Interviewer: A tryptophan sits beside an isoleucine in a helical patch of our target, a DUF2384 domain-containing protein from Alcaligenaceae. The binder is a nanobody, numbered sequentially rather than by an antibody scheme.

The target is: MTESQRVSSIKAGLQTIWADAIKNAFEVSSPNMLVLMNLSSSTLERRRKSAQPLDLVASERLDRIASVALMAEGVFEDQEAAARWMSSSNVALGGDAPVMLCETELGARQVRRVLNALEWGGVV

The starting nanobody is: QVQLVETGGGLVQPGGSLRLSCTASGFISRLSVFTWYRQAPGKQRELVAVIARNSDSTNYTDSVRGRFTISRDNTKNMVYLQMNSLKPEDTAVYYCNVDGNESWGQGTQVTVSS

Computed backbone of the complex, before any changes:
């Protein structure tokens, strides 16, 4: 997906099923998914029932998580290994799971930095 | 780049059924979401159904809920749309897509007429 298409998708809003895909891939609890999206459970459920897209903020947050996950898939060249890495507590990241650090752009930058280091020679 | 080919369209009477197929080739992420869209003449392309690649999570627009079923076969990289109880309002070109992908297929025409 090009950056131009990602911007268009984010502006149009992502469907709530993206939250389900991320939650399932990284075994994120329902409360933690709400934190990652900055949404209430009632808002998420309302959008799901009517097949309405998420707002811009939630859409950008989900896109950020997906982007970091795609980078991990490229580094590991193994979708299951990347998923396990994204969901597991990581000492190089202060004990947090990479997926949860993606709540913020600064956290996602830390995750990307560790992924770059892994690509260059196995630093965790 | 993912390439998409839609098949299974045709002419059918109201109340009839059709099953659409979408073959996807290329790299598809575990996080991918498959979507069926449709576009009637003179109208904007609209969402019909979505399915996650990594689970059985689905959703549907209200006008098709209970009548259409989206499904997938990850081993063949195929996505399906079972359309039951078809109405003239379902007449459109149907497209599948992988969310996060820039490519569209040619689509498949579904015509429901008495």
């Amino acid at each position: 997906m090009t950056e131009s298409q990602r911007v268009s998708s984010i502006k149009a809003g992502l469907q709530t099923i993206w939250a389900d895909a991320i939650k399932n891939a990284f075994e994120v609890s329902s409360p933690n998914m709400l934190v990652l999206m900055n949404l209430s459970s009632s808002t998420l459920e309302r959008r799901r029932k009517s097949a309405q897209p998420l707002d811009l903020v939630a859409s950008e947050r989900l896109d950020r998580i997906a982007s970091v996950a795609l980078m991990a898939e490229g580094v590991f060249e193994d979708q299951e290994a990347a998923a396990r890495w994204m969901s597991s507590s990581n000492v190089a990241l202060g004990g947090d799971a990479p997926v949860m650090l993606c709540e913020t752009e600064l956290g996602a930058r830390q995750v990307r930095r560790v992924l770059n280091a892994l690509e260059w020679g196995g630093v965790v | 780049q993912v390439q998409l080919v839609e098949t299974g369209g045709g002419l059918v009477q109201p109340g009839g059924s059709l099953r659409l197929s979408c073959t996807a080739s290329g790299f598809i992420s575990r996080l991918s979401v498959f979507t069926w869209y449709r576009q009637a003449p003179g109208k904007q392309r609209e969402l019909v159904a979505v399915i996650a690649r990594n689970s059985d999570s689905t959703n549907y627009t209200d006008s098709v809920r209970g009548r259409f079923t989206i499904s997938r076969d990850n081993t063949k990289n195929m996505v399906y749309l079972q359309m039951n109880s078809l109405k003239p309002e379902d007449t459109a070109v149907y497209y599948c897509n992988v969310d996060g992908n820039e490519s569209w297929g040619q689509g498949t025409q579904v015509t429901v007429s008495s």

How should we read the comparisons?

Designer: Every structure and outcome here is a computed prediction, not a laboratory measurement. Each variant mutates the incumbent, the best nanobody so far, and is compared with it.

Interviewer: What does R30L/V33R do in CDR1?

Designer: Computed binding goes down sharply, and no reliable pose emerges. In the incumbent, R30 forms a salt bridge with target E80, while V33 rests against target I17 and W18. Leucine cannot pair charges, and arginine probably suits that hydrophobic patch poorly.

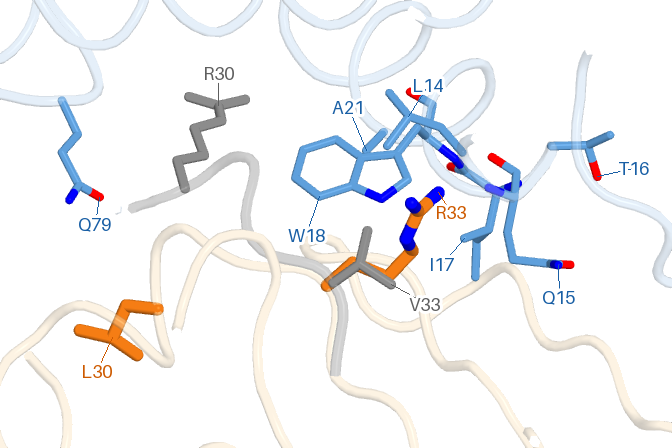
R30L/V33R laid onto the earlier pose, with old side chains gray, new ones orange, and target residues, including I17, W18 and Q79, blue. In every panel, a dashed line is a polar contact in that particular model; the discussion ignores those that don't recur across predictions.

Interviewer: And N59L/N101T, in CDR2 and CDR3?

Designer: It ranks far lower, with its placement uncertain. Binder N59 hydrogen-bonds to the backbone of target R48, which leucine's side chain cannot do. Binder N101 only grazes the target, so N59L is the likelier cause.

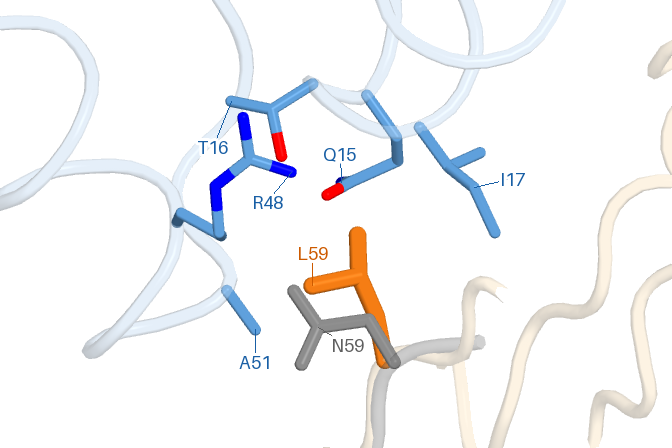
N59L near target T16, I17 and R48.

Interviewer: What about A52S/E102D, in the same loops?

Designer: Computed binding drops steeply. Serine keeps alanine's contact with target I17, while the shorter acid trades packing against target Q5 for a hydrogen bond to target S8. Those contacts don't explain so large a fall.

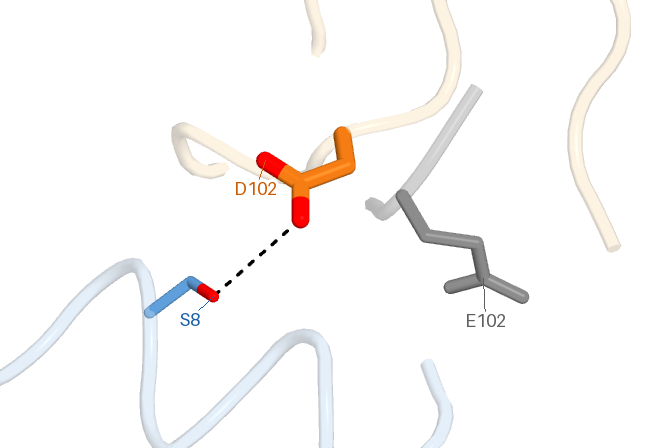
E102D near target S8, with the old binder laid onto the new pose.

Interviewer: How does A52P/D99N fare?

Designer: It ranks much lower and has no dependable pose. Binder A52 normally touches target I17, and D99 in CDR3 lies against target W18. Proline may distort CDR2, or the lost charge may matter.

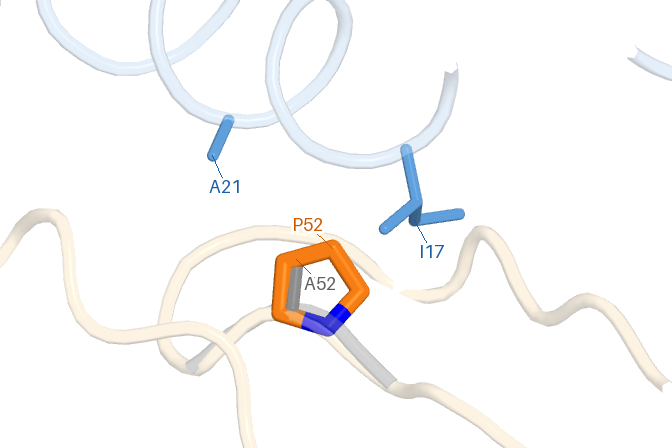
A52P beside target I17 and A21.

Interviewer: And R30I/A52G?

Designer: Computed binding goes far down. Binder I30 gives up the salt bridge but reaches target A25 and E73, while glycine nearly loses target I17. Binder N54 and N59 also lose hydrogen bonds to the target backbone, suggesting that CDR2 loosens without alanine's methyl group.

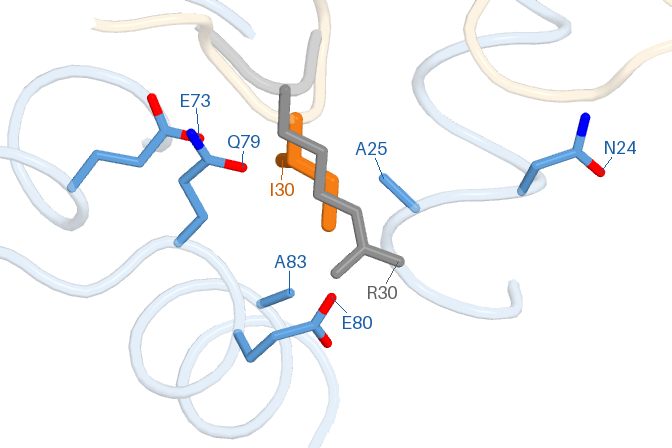
R30I among target A25, E73, Q79 and E80.

Interviewer: What happens with I51L/N59S, both in CDR2?

Designer: The variant ranks far lower, without a trustworthy pose. Binder I51 hardly meets the target but may support the loop, and serine may be too short for asparagine's bond to target R48.

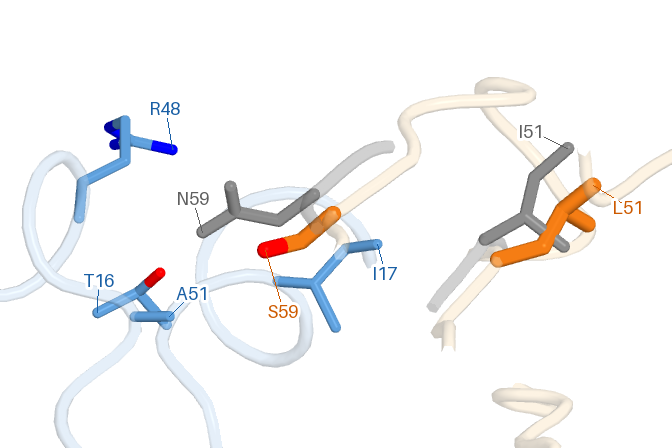
I51L/N59S near target I17 and R48.

Interviewer: And I28T/N101Q, in CDR1 and CDR3?

Designer: Computed binding goes up, making this the incumbent. Binder T28 keeps the backbone hydrogen bond to target Q79, and position 101 goes from brushing target M1 and Q5 to no lasting contact. The contacts leave the gain unexplained.

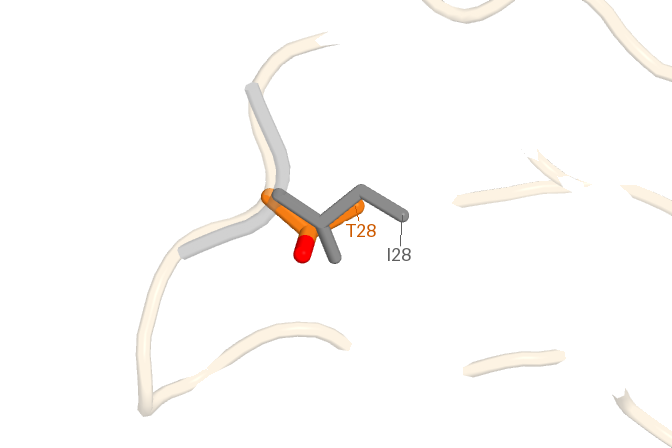
I28T, with no target residue close enough to draw.

Interviewer: What does V33L/S55N do?

Designer: It ranks much lower. Leucine still meets target I17 and W18, but binder A52 loses target I17, perhaps displaced by the added bulk. In CDR2, asparagine only skims target N24, where serine sits snugly.

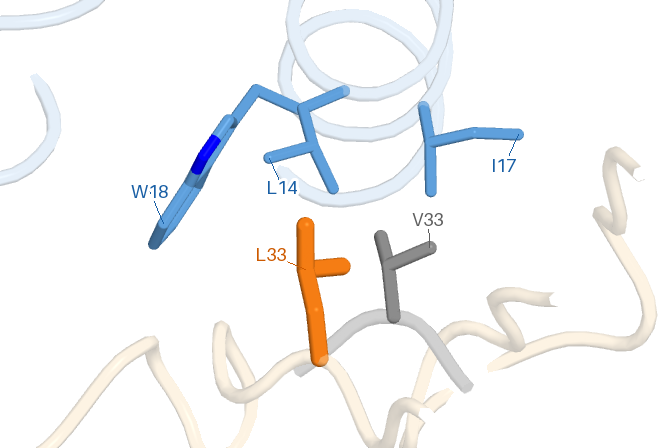
V33L beside target L14, I17 and W18.

Interviewer: And the pairing R30N/V33L?

Designer: Computed binding goes down, though less steeply. Binder N30 keeps arginine's contacts with target E73 and Q79, and L33 adds target L14. However, binder A52 again loses target I17, and D99 loses target W18. Both leucine variants suggest crowding.

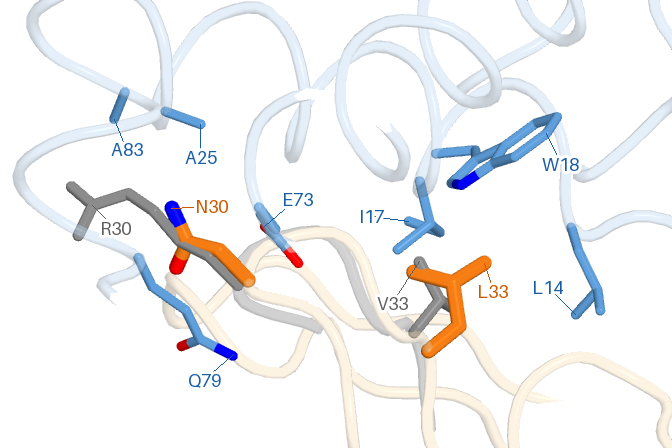
R30N/V33L with target L14, I17, W18, E73 and Q79.

Interviewer: How about R30V/N54Y?

Designer: It ranks far lower, and its pose is unresolved. In the incumbent's CDR2, N54 hydrogen-bonds to target N24 and the backbone of target A21. A bulky ring probably cannot reproduce that arrangement, though valine may contribute too.

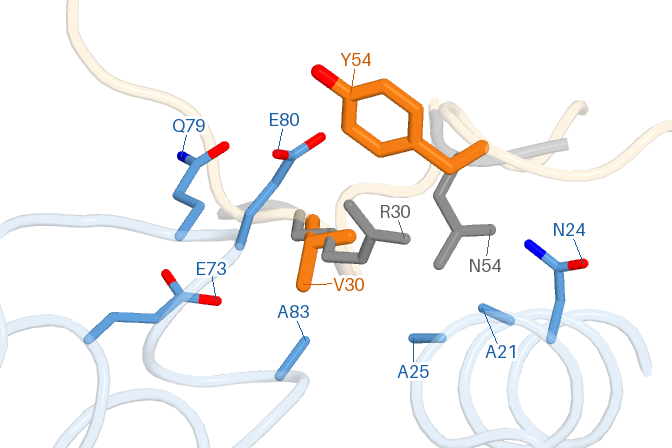
R30V/N54Y near target A21, N24, E73 and Q79.

Interviewer: And T28P/N54Y?

Designer: Computed binding falls a long way. Proline preserves the backbone bond to target Q79, whereas tyrosine loses asparagine's hydrogen bonds and scarcely reaches target N24. That points toward N54Y without isolating it.

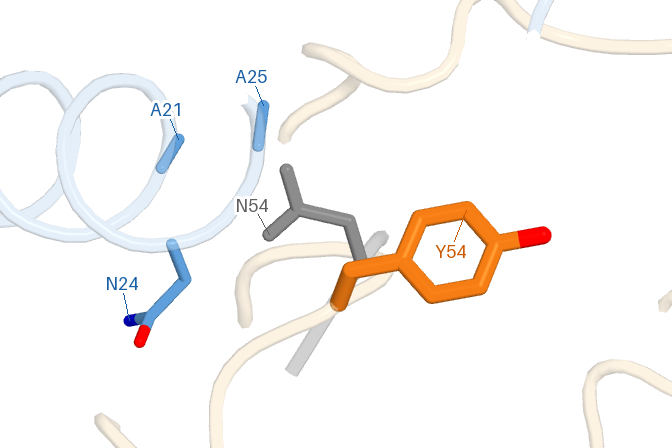
N54Y beside target A21, N24 and A25.

Interviewer: What comes of R53S/N59F, in CDR2?

Designer: It ranks much lower. Serine drops arginine's hydrogen bond to target Q79. Phenylalanine leans on target A51 instead of bonding to target R48, and the binder's framework R65 loses the backbone of target K49. The new packing seems a poor exchange for those polar links.

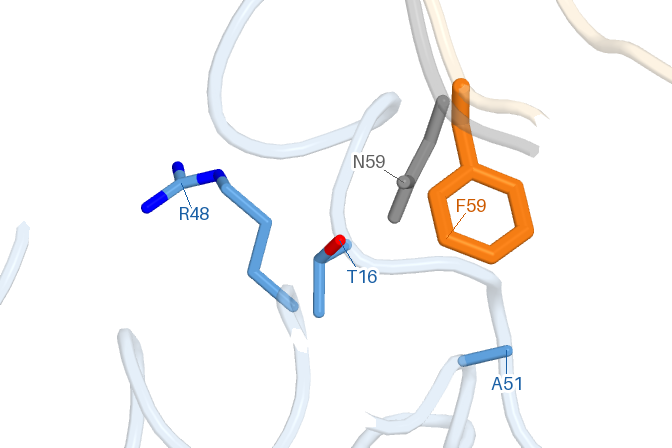
N59F near target T16, R48 and A51.

Interviewer: And T28V/S57H?

Designer: Computed binding goes down heavily, leaving no credible pose. Binder T28 bonds through its backbone, which valine could also do. S57 in CDR2 fits against target I17 and D20, where histidine may be too large.

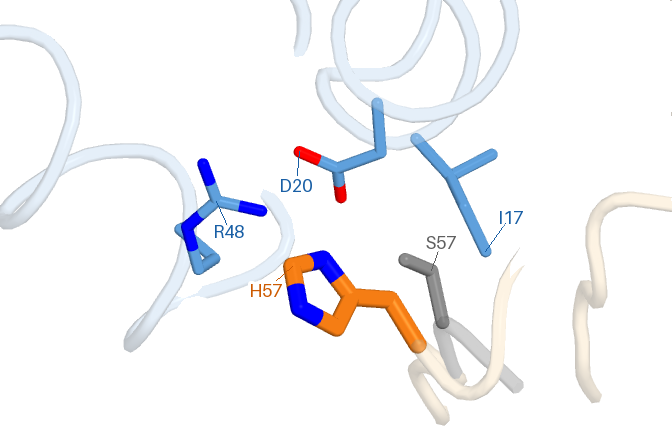
S57H near target I17, D20 and R48.

Interviewer: What about R30I/S55K?

Designer: It ranks higher and becomes the incumbent. Binder I30 keeps the backbone bond to target E73 and extends its packing to target F26 and A83, plausibly a good hydrophobic match. Lysine loses serine's contact with target N24. R30I's earlier fall may therefore reflect its partner, A52G, although the background also differs.

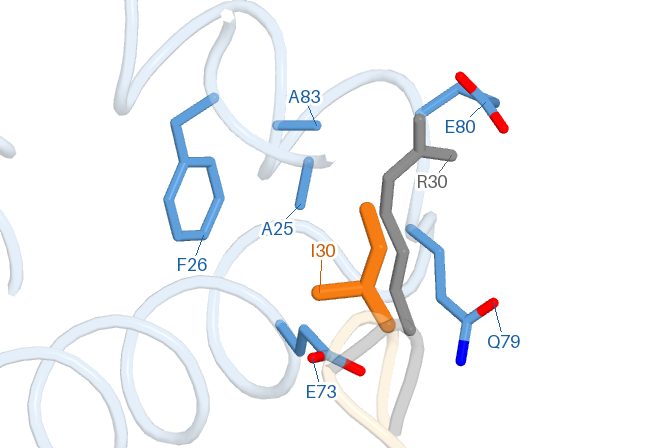
R30I among target F26, E73, Q79 and A83.

Interviewer: How does S29T/D99S compare?

Designer: Computed binding goes far down. Position 29 in CDR1 remains marginal, and binder S99 still touches target W18. Binder F27 loses target L70, but the mutated residues' own contacts offer no explanation.

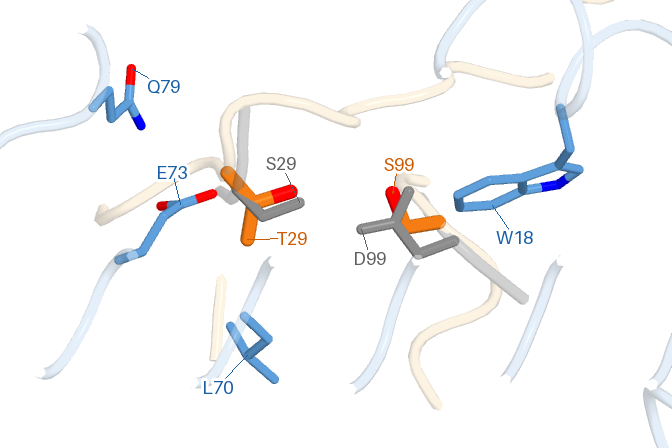
S29T/D99S with target W18, L70, E73 and Q79.

Interviewer: And F27N/N59I?

Designer: It ranks far lower and cannot be placed reliably. The mutations remove both the CDR1 ring lying against target L70 and the amide bonding to target R48. Either loss could matter.

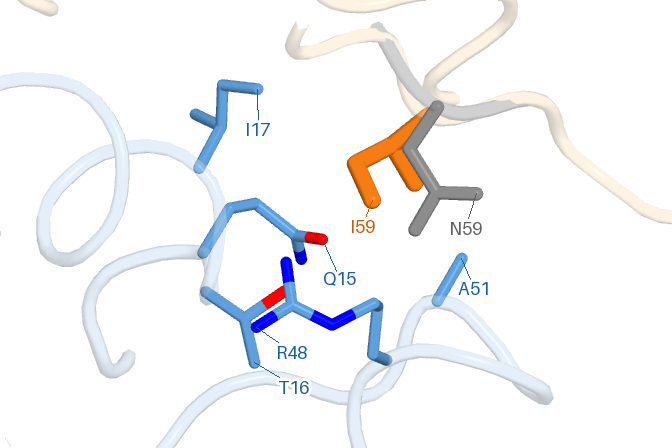
N59I laid onto the earlier pose, near target I17, R48 and A51.

Interviewer: What does L31I/K55S do?

Designer: Computed binding goes up, and both mutations are kept. In CDR1, I31 meets the same hydrophobic target residues as leucine: A21, I22, F26 and A66. The restored S55 hydrogen-bonds to target N24, while binder S29 and N54 regain bonds to target E73 and A21, respectively. These may outweigh the packing binder I30 loses against target E73 and A83.

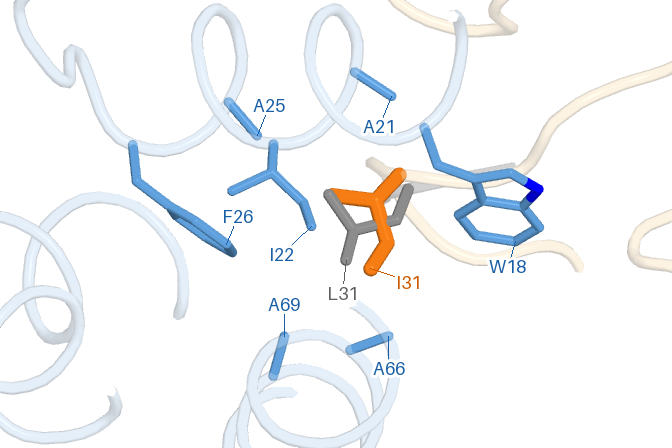
L31I among target A21, I22, F26 and A66.

Interviewer: Which design is best overall?

Designer: That one, carrying I28T/R30I/L31I/N101Q. It ranks far higher than the start, and its predicted interface is confident.

Its sequence is: QVQLVETGGGLVQPGGSLRLSCTASGFTSIISVFTWYRQAPGKQRELVAVIARNSDSTNYTDSVRGRFTISRDNTKNMVYLQMNSLKPEDTAVYYCNVDGQESWGQGTQVTVSS

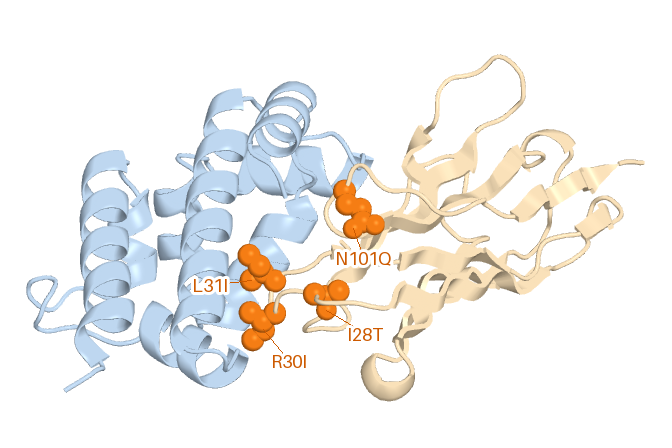
The final complex, with the target pale blue, the binder pale orange, and side chains differing from the start as orange spheres.

Interviewer: So what does this target want from a binder?

Designer: The predictions favor compact hydrophobic side chains at the center: isoleucines at binder positions 30 and 31 against the target's A21 to F26 stretch, and binder V33, V50 and A52 around target I17. Binder V33 and D99 cover target W18.

Around that center, they favor hydrogen bonding: binder S29 to target E73, the T28 backbone and R53 to target Q79, and S55 to target N24. Binder N54, N59 and R65 reach the target's backbone with their polar side chains.

They disfavor variants with extra bulk at binder positions 33, 54 or 57, or with replacements for A52, N59 or D99. Because the mutations come in pairs, each single-position preference remains an inference.